# Tuning a nanobody against a Clostridium ribose 5-phosphate isomerase

The target was ribose 5-phosphate isomerase from Clostridium, or possibly one domain of it: MNYFTNSKYENIIKLLCKYKGLSEYEIIKIMGDNECRYLLFLLLRKYNCIEIENLKKDFNINDYEGICNNIEEAEKKLLLNKKIRDMFFEAGEILDNIK

The starting binder was a 126-residue nanobody: AVQLQASGGGFVQPGGSLRLSCAASGFTIDFANMGWFRQAPGKEREFVSAISYIKSITYYADSVKGRFTISRDNSKNTVYLQMNSLRAEDTATYYCARLLGALPGVPITVALVDVWGQGTQVTVSS

The site was mostly helical and mixed hydrophobic patches with charged residues. From the binder's CDR1 loop, Phe31 lay against the target's Arg45, Ile50, Tyr64, Ile67, Cys68 and Ile71, while Asn33 hydrogen-bonded to target Glu75. CDR2 met the target's Ile71 and Glu72, and CDR3 reached a patch including Leu78, Leu79, Phe88 and Phe89. Residues are numbered sequentially along each chain, with no antibody scheme.

Every structure and binding outcome here was predicted by computer, and none was measured. Each step mutated the best design so far, called the template, and was compared with it.

## Step 1: L100W

The binder's Leu100, in CDR3, rested against target Leu78, Phe88 and Phe89, with its backbone hydrogen-bonded to Arg45. The short version for L100W: likely no change in predicted binding.

Tryptophan kept the backbone bond and the contacts with target Leu78 and Phe89, and traded Phe88 for Leu79 and Arg85. The patch seemed able to accommodate a larger hydrophobic side chain without rewarding it. The template kept leucine.

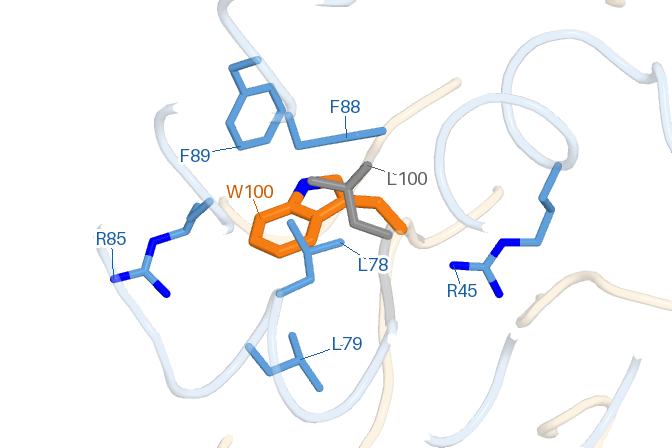
L100W, with the old side chain in gray, the new one in orange, and target residues including Arg45, Leu78, Phe88 and Phe89 in blue. Each close-up shows one of several predicted models, with close polar atoms joined by dashes; a bond that most other predictions lack is treated as absent in the text.

## Step 2: G101E

Next along CDR3, Gly101 only grazed the target's Glu75 and Leu79. The G101E substitution was predicted to reduce affinity for the target sharply.

The variant could not be placed reliably on the target, so its contacts are unknown. One plausible cause was repulsion between the new carboxylate and target Glu75. The mutation was dropped.

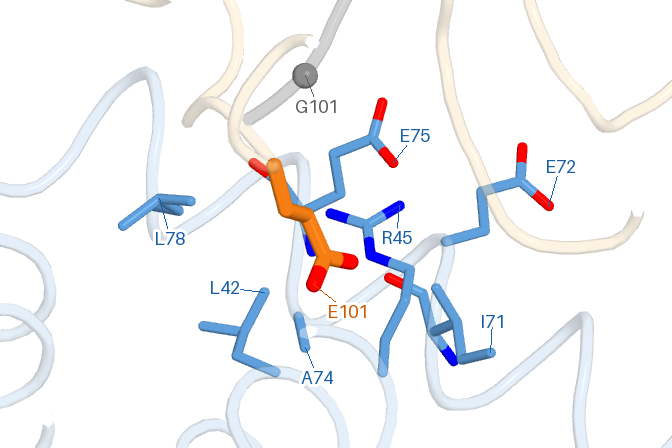
G101E laid onto the earlier design's pose, near target residues including Arg45, Glu72, Glu75 and Leu78.

## Step 3: T28Q

Thr28, in the binder's CDR1, made only glancing contact with target Asn48. Going by the prediction, T28Q probably left the binder holding the target less tightly.

Glutamine brushed the same residue just as lightly, so the contacts did not explain the loss. Threonine stayed.

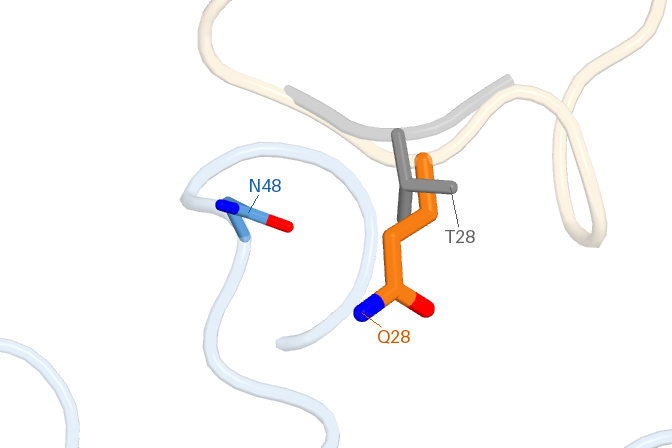
T28Q beside the target's Asn48.

## Step 4: T28S and F31V

Two CDR1 residues changed together: Thr28, at the edge of target Asn48, and Phe31, nestled among the target's Arg45, Ile50, Tyr64, Ile67, Cys68 and Ile71. The short version for this pair: worse predicted binding.

Serine made no lasting contact, and valine only skimmed target Arg45 and Cys68, without the old backbone bond to Arg45. The binder's Arg98 gained hydrogen bonds to target Asn48 and the Lys46 backbone. Losing the ring's broad packing was a likely cost, though the pair could not separate the two effects. Neither mutation was kept.

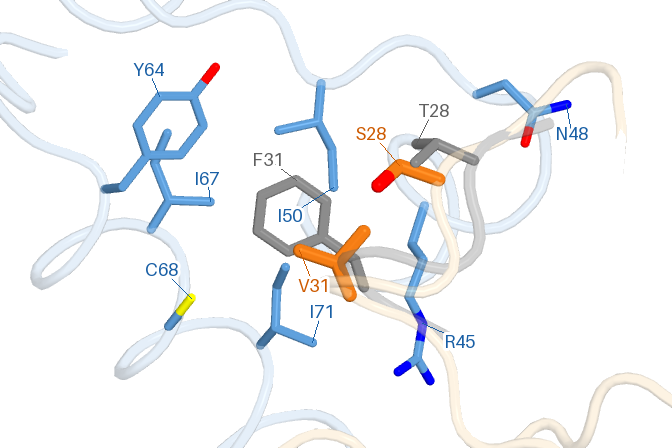
F31V and T28S, with target residues including Arg45, Asn48, Tyr64, Cys68 and Ile71.

## Step 5: T28Y

Here the binder's Thr28, with its faint touch on target Asn48, became a large aromatic residue. The T28Y substitution reduced predicted affinity for the target.

Tyrosine found no stable partner, although the backbone of binder Gly26 gained a hydrogen bond to target Asn48. Since glutamine also fared worse, the small, branched threonine may have helped shape the loop. The template was unchanged.

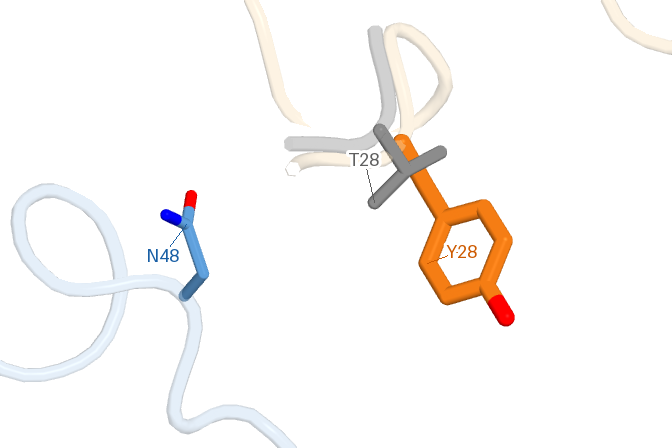
T28Y with the target's Asn48.

## Step 6: A32Q

Ala32, in CDR1, had no consistent contact with the target. In the model, A32Q left the binder gripping the target far more tightly.

Glutamine lay against target Arg45 and hydrogen-bonded to its backbone. Elsewhere, the binder's Asp114 gained a salt bridge with target Lys46. The longer side chain apparently spanned a gap that alanine could not, bringing an amide to a backbone partner. This variant became the template.

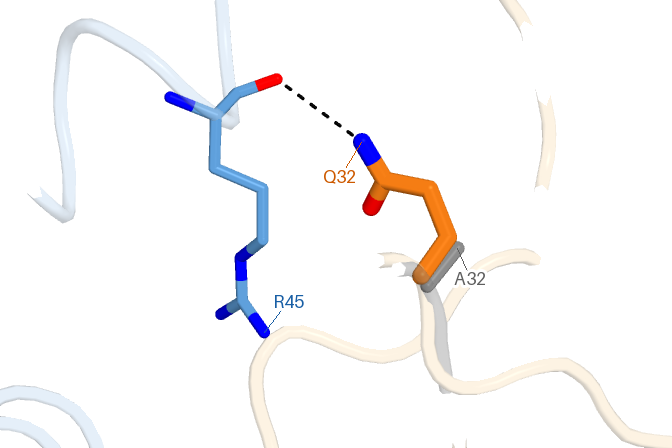
A32Q beside the target's Arg45.

## Step 7: G26Q and G101V

Two binder glycines were replaced: Gly26 in CDR1, which brushed target Asn48, and Gly101 in CDR3, which brushed target Glu75 and Leu79. The short version for the two together: better predicted binding.

Gln26 still only grazed its neighbor, whereas Val101 settled against both of its own. The binder's Tyr53 gained a hydrogen bond to the backbone of target Cys68, Phe31 lost its backbone bond to target Arg45, and CDR3 packing shifted. Valine plausibly filled space without the charge that glutamate had brought, but neither mutation was tested alone. Both entered the template.

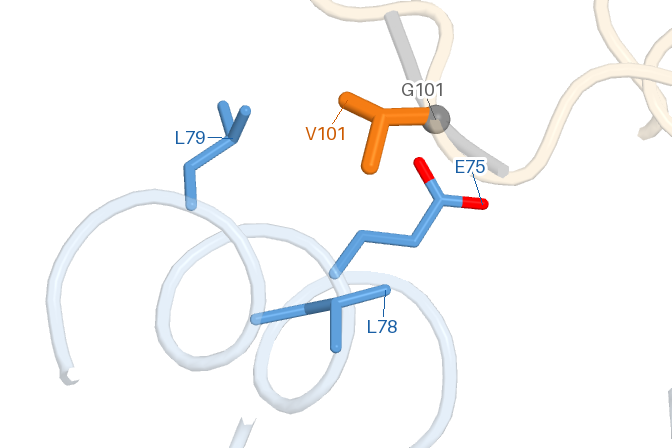
G101V with the target's Glu75, Leu78 and Leu79.

## Step 8: F27L and L100V

The binder's Phe27, in CDR1, leaned on target Asn48, while Leu100 covered target Leu78, Phe88 and Phe89. Together, the F27L and L100V substitutions were predicted to reduce affinity.

Leu27 preserved the Asn48 contact, and binder Arg98 gained packing against target Lys46. Val100 held on to target Leu78 and the backbone bond to Arg45 but reached neither phenylalanine. Valine may have been too short for the patch, although F27L could also have contributed. Both were discarded.

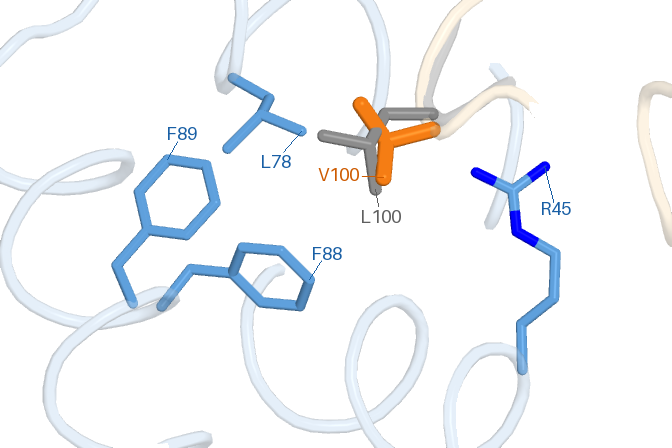
L100V with the target's Arg45, Leu78, Phe88 and Phe89.

## Step 9: L99D

Leu99, in the binder's CDR3, had only marginal contact with target Arg45. By the computed result, L99D probably left the binder holding on far less tightly.

No trustworthy bound arrangement emerged, and so slight a contact could hardly account for the loss. Leucine may have supported the loop's fold in a way that a charged aspartate could not. It remained in the template.

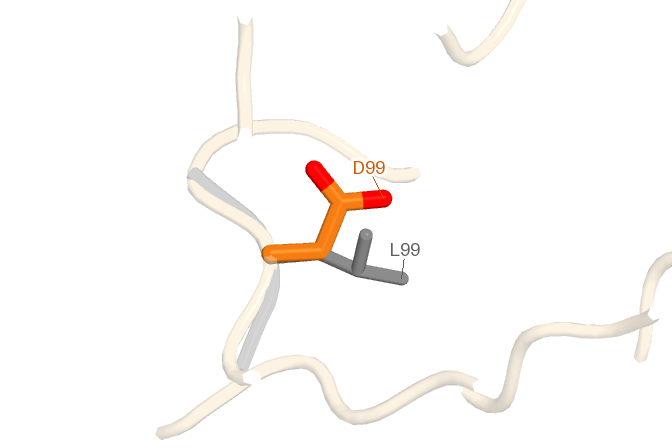
L99D, with no target residue close enough to be drawn.

## Step 10: I54R

In the template, Ile54 of CDR2 rested on target Cys68. The short version for I54R: likely better binding, as modelled.

Arginine kept that contact, formed salt bridges with target Glu65 and Glu72, and hydrogen-bonded to Asn69. Two hydrogen bonds disappeared, from binder Tyr53 to the target's Glu72 backbone and from the binder's Ala102 backbone to target Glu75. A long, positive side chain seemed to suit this acidic stretch of helix well enough to outweigh them. I54R was carried forward.

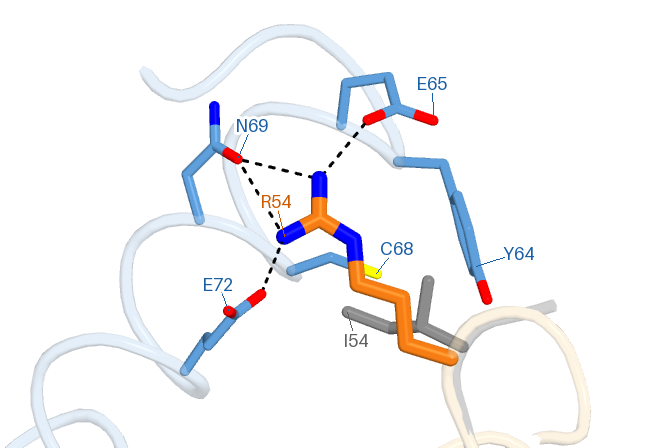
I54R with the target's Tyr64, Glu65, Cys68, Asn69 and Glu72.

## Step 11: N33R

The binder's Asn33, in CDR1, hydrogen-bonded to target Glu75. The N33R substitution lowered the computed affinity for the target.

Arginine made a salt bridge with Glu75 but also came close to the target's positive Arg45. Among other shifts, binder Tyr53 lost its bond to target Cys68, and Leu100 lost contact with target Leu78. Repulsion and added bulk probably cost more than the salt bridge returned, and asparagine stayed.

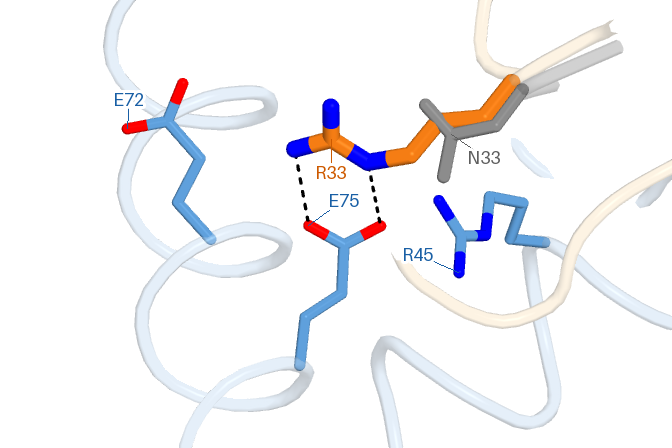
N33R with the target's Arg45, Glu72 and Glu75.

## Step 12: L103R

Leu103, in CDR3, lay along the target's Glu75 and Lys76. In the prediction, L103R left the binder attached about as tightly as before.

Arginine formed a salt bridge with target Glu72 while pressing against the like-charged Lys76. Attraction and repulsion may have roughly cancelled. The template kept leucine.

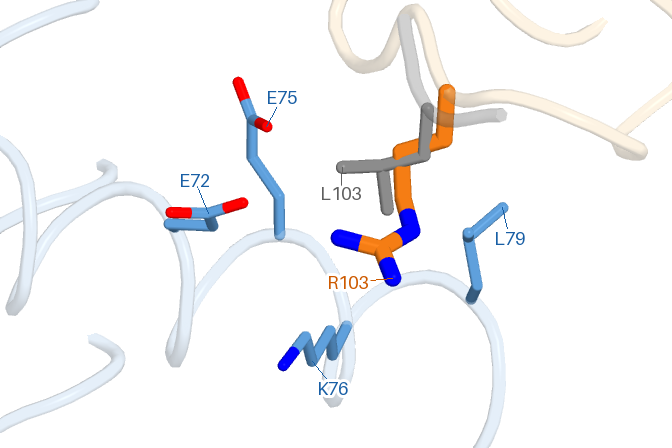
L103R with the target's Glu72, Glu75, Lys76 and Leu79.

## Step 13: Y53S

The binder's Tyr53, in CDR2, sat against target Cys68 and Ile71 and hydrogen-bonded to the Cys68 backbone. The short version for Y53S: weaker predicted binding.

Serine had no persistent contact, and the neighboring Arg54 lost its salt bridge with target Glu65, although binder Ala102 regained its backbone bond to target Glu75. The ring probably supplied packing and may also have helped position Arg54. The mutation was set aside.

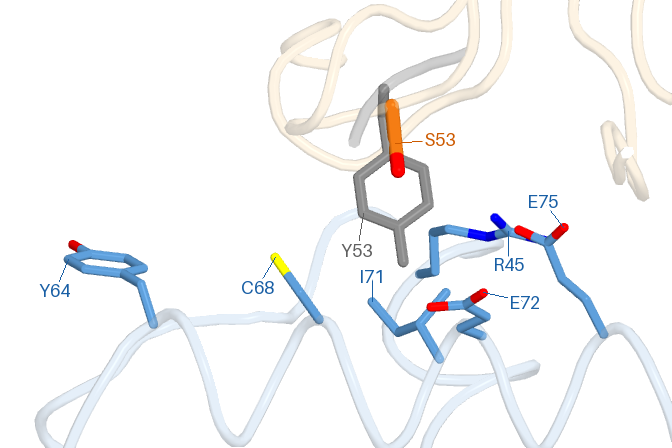
Y53S with target residues including Cys68, Ile71 and Glu75.

## Step 14: Y53F

This mutation removed only the hydroxyl from binder Tyr53, the residue covering target Cys68 and Ile71. The Y53F substitution was roughly neutral for predicted affinity.

Phenylalanine kept both packing contacts but lost the hydrogen bond to the Cys68 backbone. Binder Arg54 gained packing against target Asn69, and Ala102 again bonded to target Glu75. Set beside serine, this suggested that the ring mattered more than the hydroxyl. The template retained tyrosine.

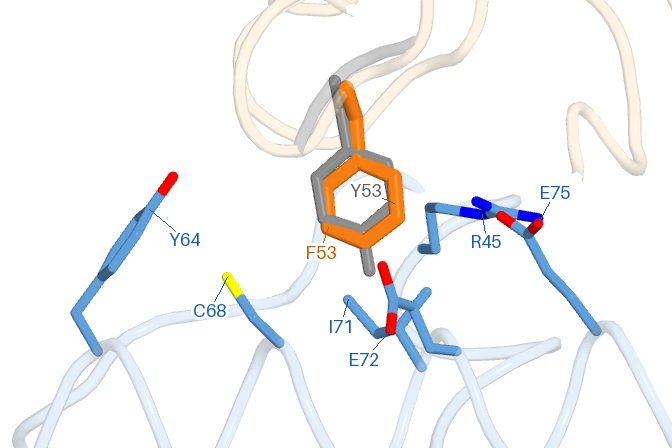
Y53F with target residues including Tyr64, Cys68 and Ile71.

## Step 15: N33Y and L100I

The binder's Asn33 hydrogen-bonded to target Glu75, and its Leu100 contacted target Leu78, Phe88 and Phe89. Together, N33Y and L100I were predicted to leave the binder far more weakly bound.

Tyr33 still bonded to Glu75 and pressed against both it and target Arg45. Ile100 kept the backbone bond to Arg45 but none of the hydrophobic packing, and binder Val106 lost contact with target Leu79. Crowding by tyrosine, a poor fit of isoleucine's branched shape, or both could have been responsible. Neither was adopted.

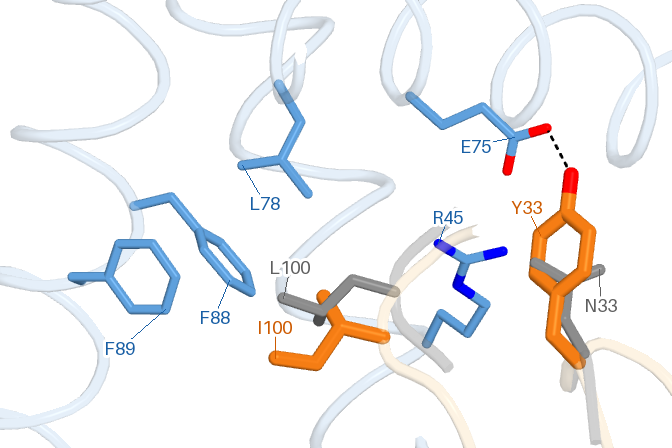
L100I and N33Y with the target's Arg45, Glu75, Leu78, Phe88 and Phe89.

## Step 16: Y53T

Binder Tyr53, with its ring on target Cys68 and Ile71, was exchanged for a small, branched residue. The short version for Y53T: binding was expected to be worse.

Threonine made only fleeting contacts. Binder Arg54 lost both salt bridges and its hydrogen bond to target Asn69, while binder Lys55 picked up a bridge to target Glu72. As with serine, removing the ring seemed to unsettle the neighboring arginine. The template stood.

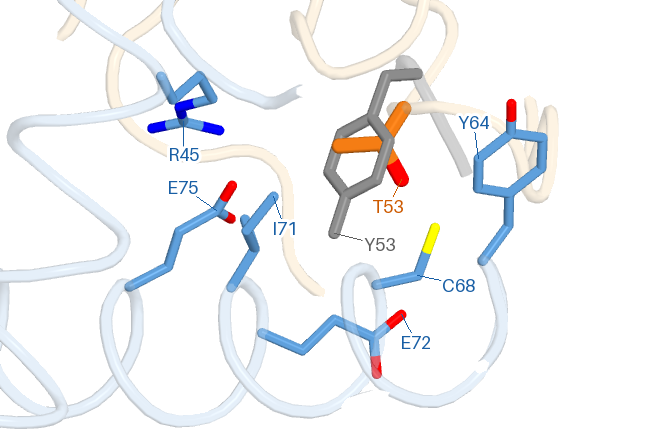
Y53T with target residues including Cys68, Ile71 and Glu72.

## Step 17: L103I

The binder's Leu103, lying against target Glu75 and Lys76, was swapped for its isomer. The L103I substitution had little effect on modelled affinity.

Isoleucine kept both contacts and added target Leu79. With arginine also tolerated, this position appeared fairly undemanding. Leucine stayed in place.

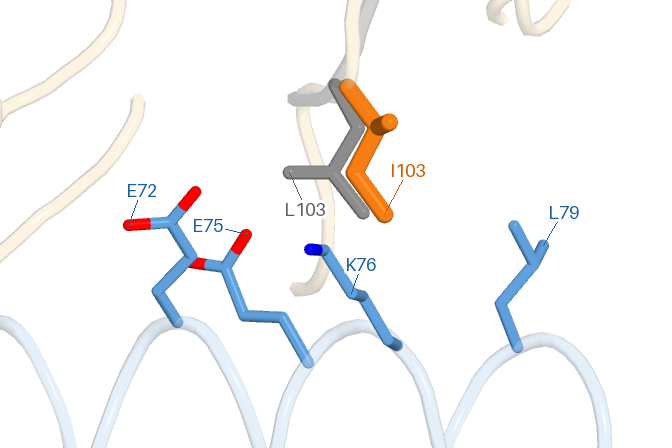
L103I with the target's Glu72, Glu75, Lys76 and Leu79.

## Step 18: N33D

Binder Asn33, the hydrogen-bond partner of target Glu75, took on a negative charge with little change in size. According to the prediction, N33D probably left the binder holding the target less tightly.

Aspartate formed a salt bridge with target Arg45 but sat near the negative Glu75, and binder Leu100 lost contact with target Leu78. This mirrored N33R: between two opposite charges, either sign apparently met repulsion along with attraction. The mutation was not kept.

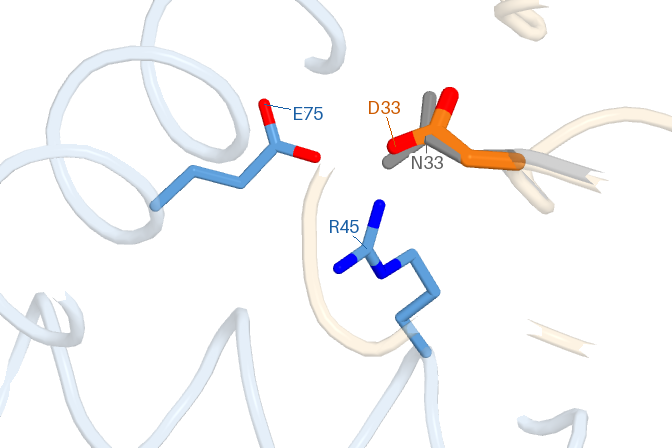
N33D with the target's Arg45 and Glu75.

## The best design and what the target wants

The best design of the series carried G26Q, A32Q, I54R and G101V. It had a confidently modelled interface and was predicted to bind far better than the start.

Its sequence was: AVQLQASGGGFVQPGGSLRLSCAASQFTIDFQNMGWFRQAPGKEREFVSAISYRKSITYYADSVKGRFTISRDNSKNTVYLQMNSLRAEDTATYYCARLLVALPGVPITVALVDVWGQGTQVTVSS

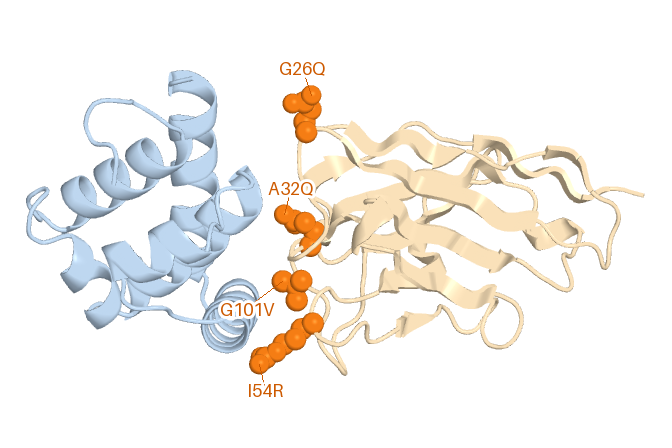
The whole final complex, with the target in pale blue, the binder in pale orange and the side chains that differ from the start as orange spheres.

The predictions favored hydrophobic packing in two areas. Around target Ile71, that meant the binder's Phe31 and an aromatic ring at 53, either tyrosine or phenylalanine. Around target Leu78, Leu79, Phe88 and Phe89, it meant leucine or tryptophan at binder position 100 and valine at 101. The evidence for Phe31 and Val101, and against valine or isoleucine at 100, came from paired mutations and is less certain.

Among the binder's polar contacts, the predictions favored glutamine at 32 to reach the target's Arg45 backbone, arginine at 54 to bridge target Glu65 and Glu72, and a small, neutral asparagine at 33. Binder position 103 was tolerant, while Thr28 and Leu99 were best left alone despite their sparse contacts.

They argued against acidic residues at binder positions 99 and 101, small side chains at 53, and either charge at 33. On this mixed surface, a new charge improved predicted binding only where it found opposite charges without a like charge close by.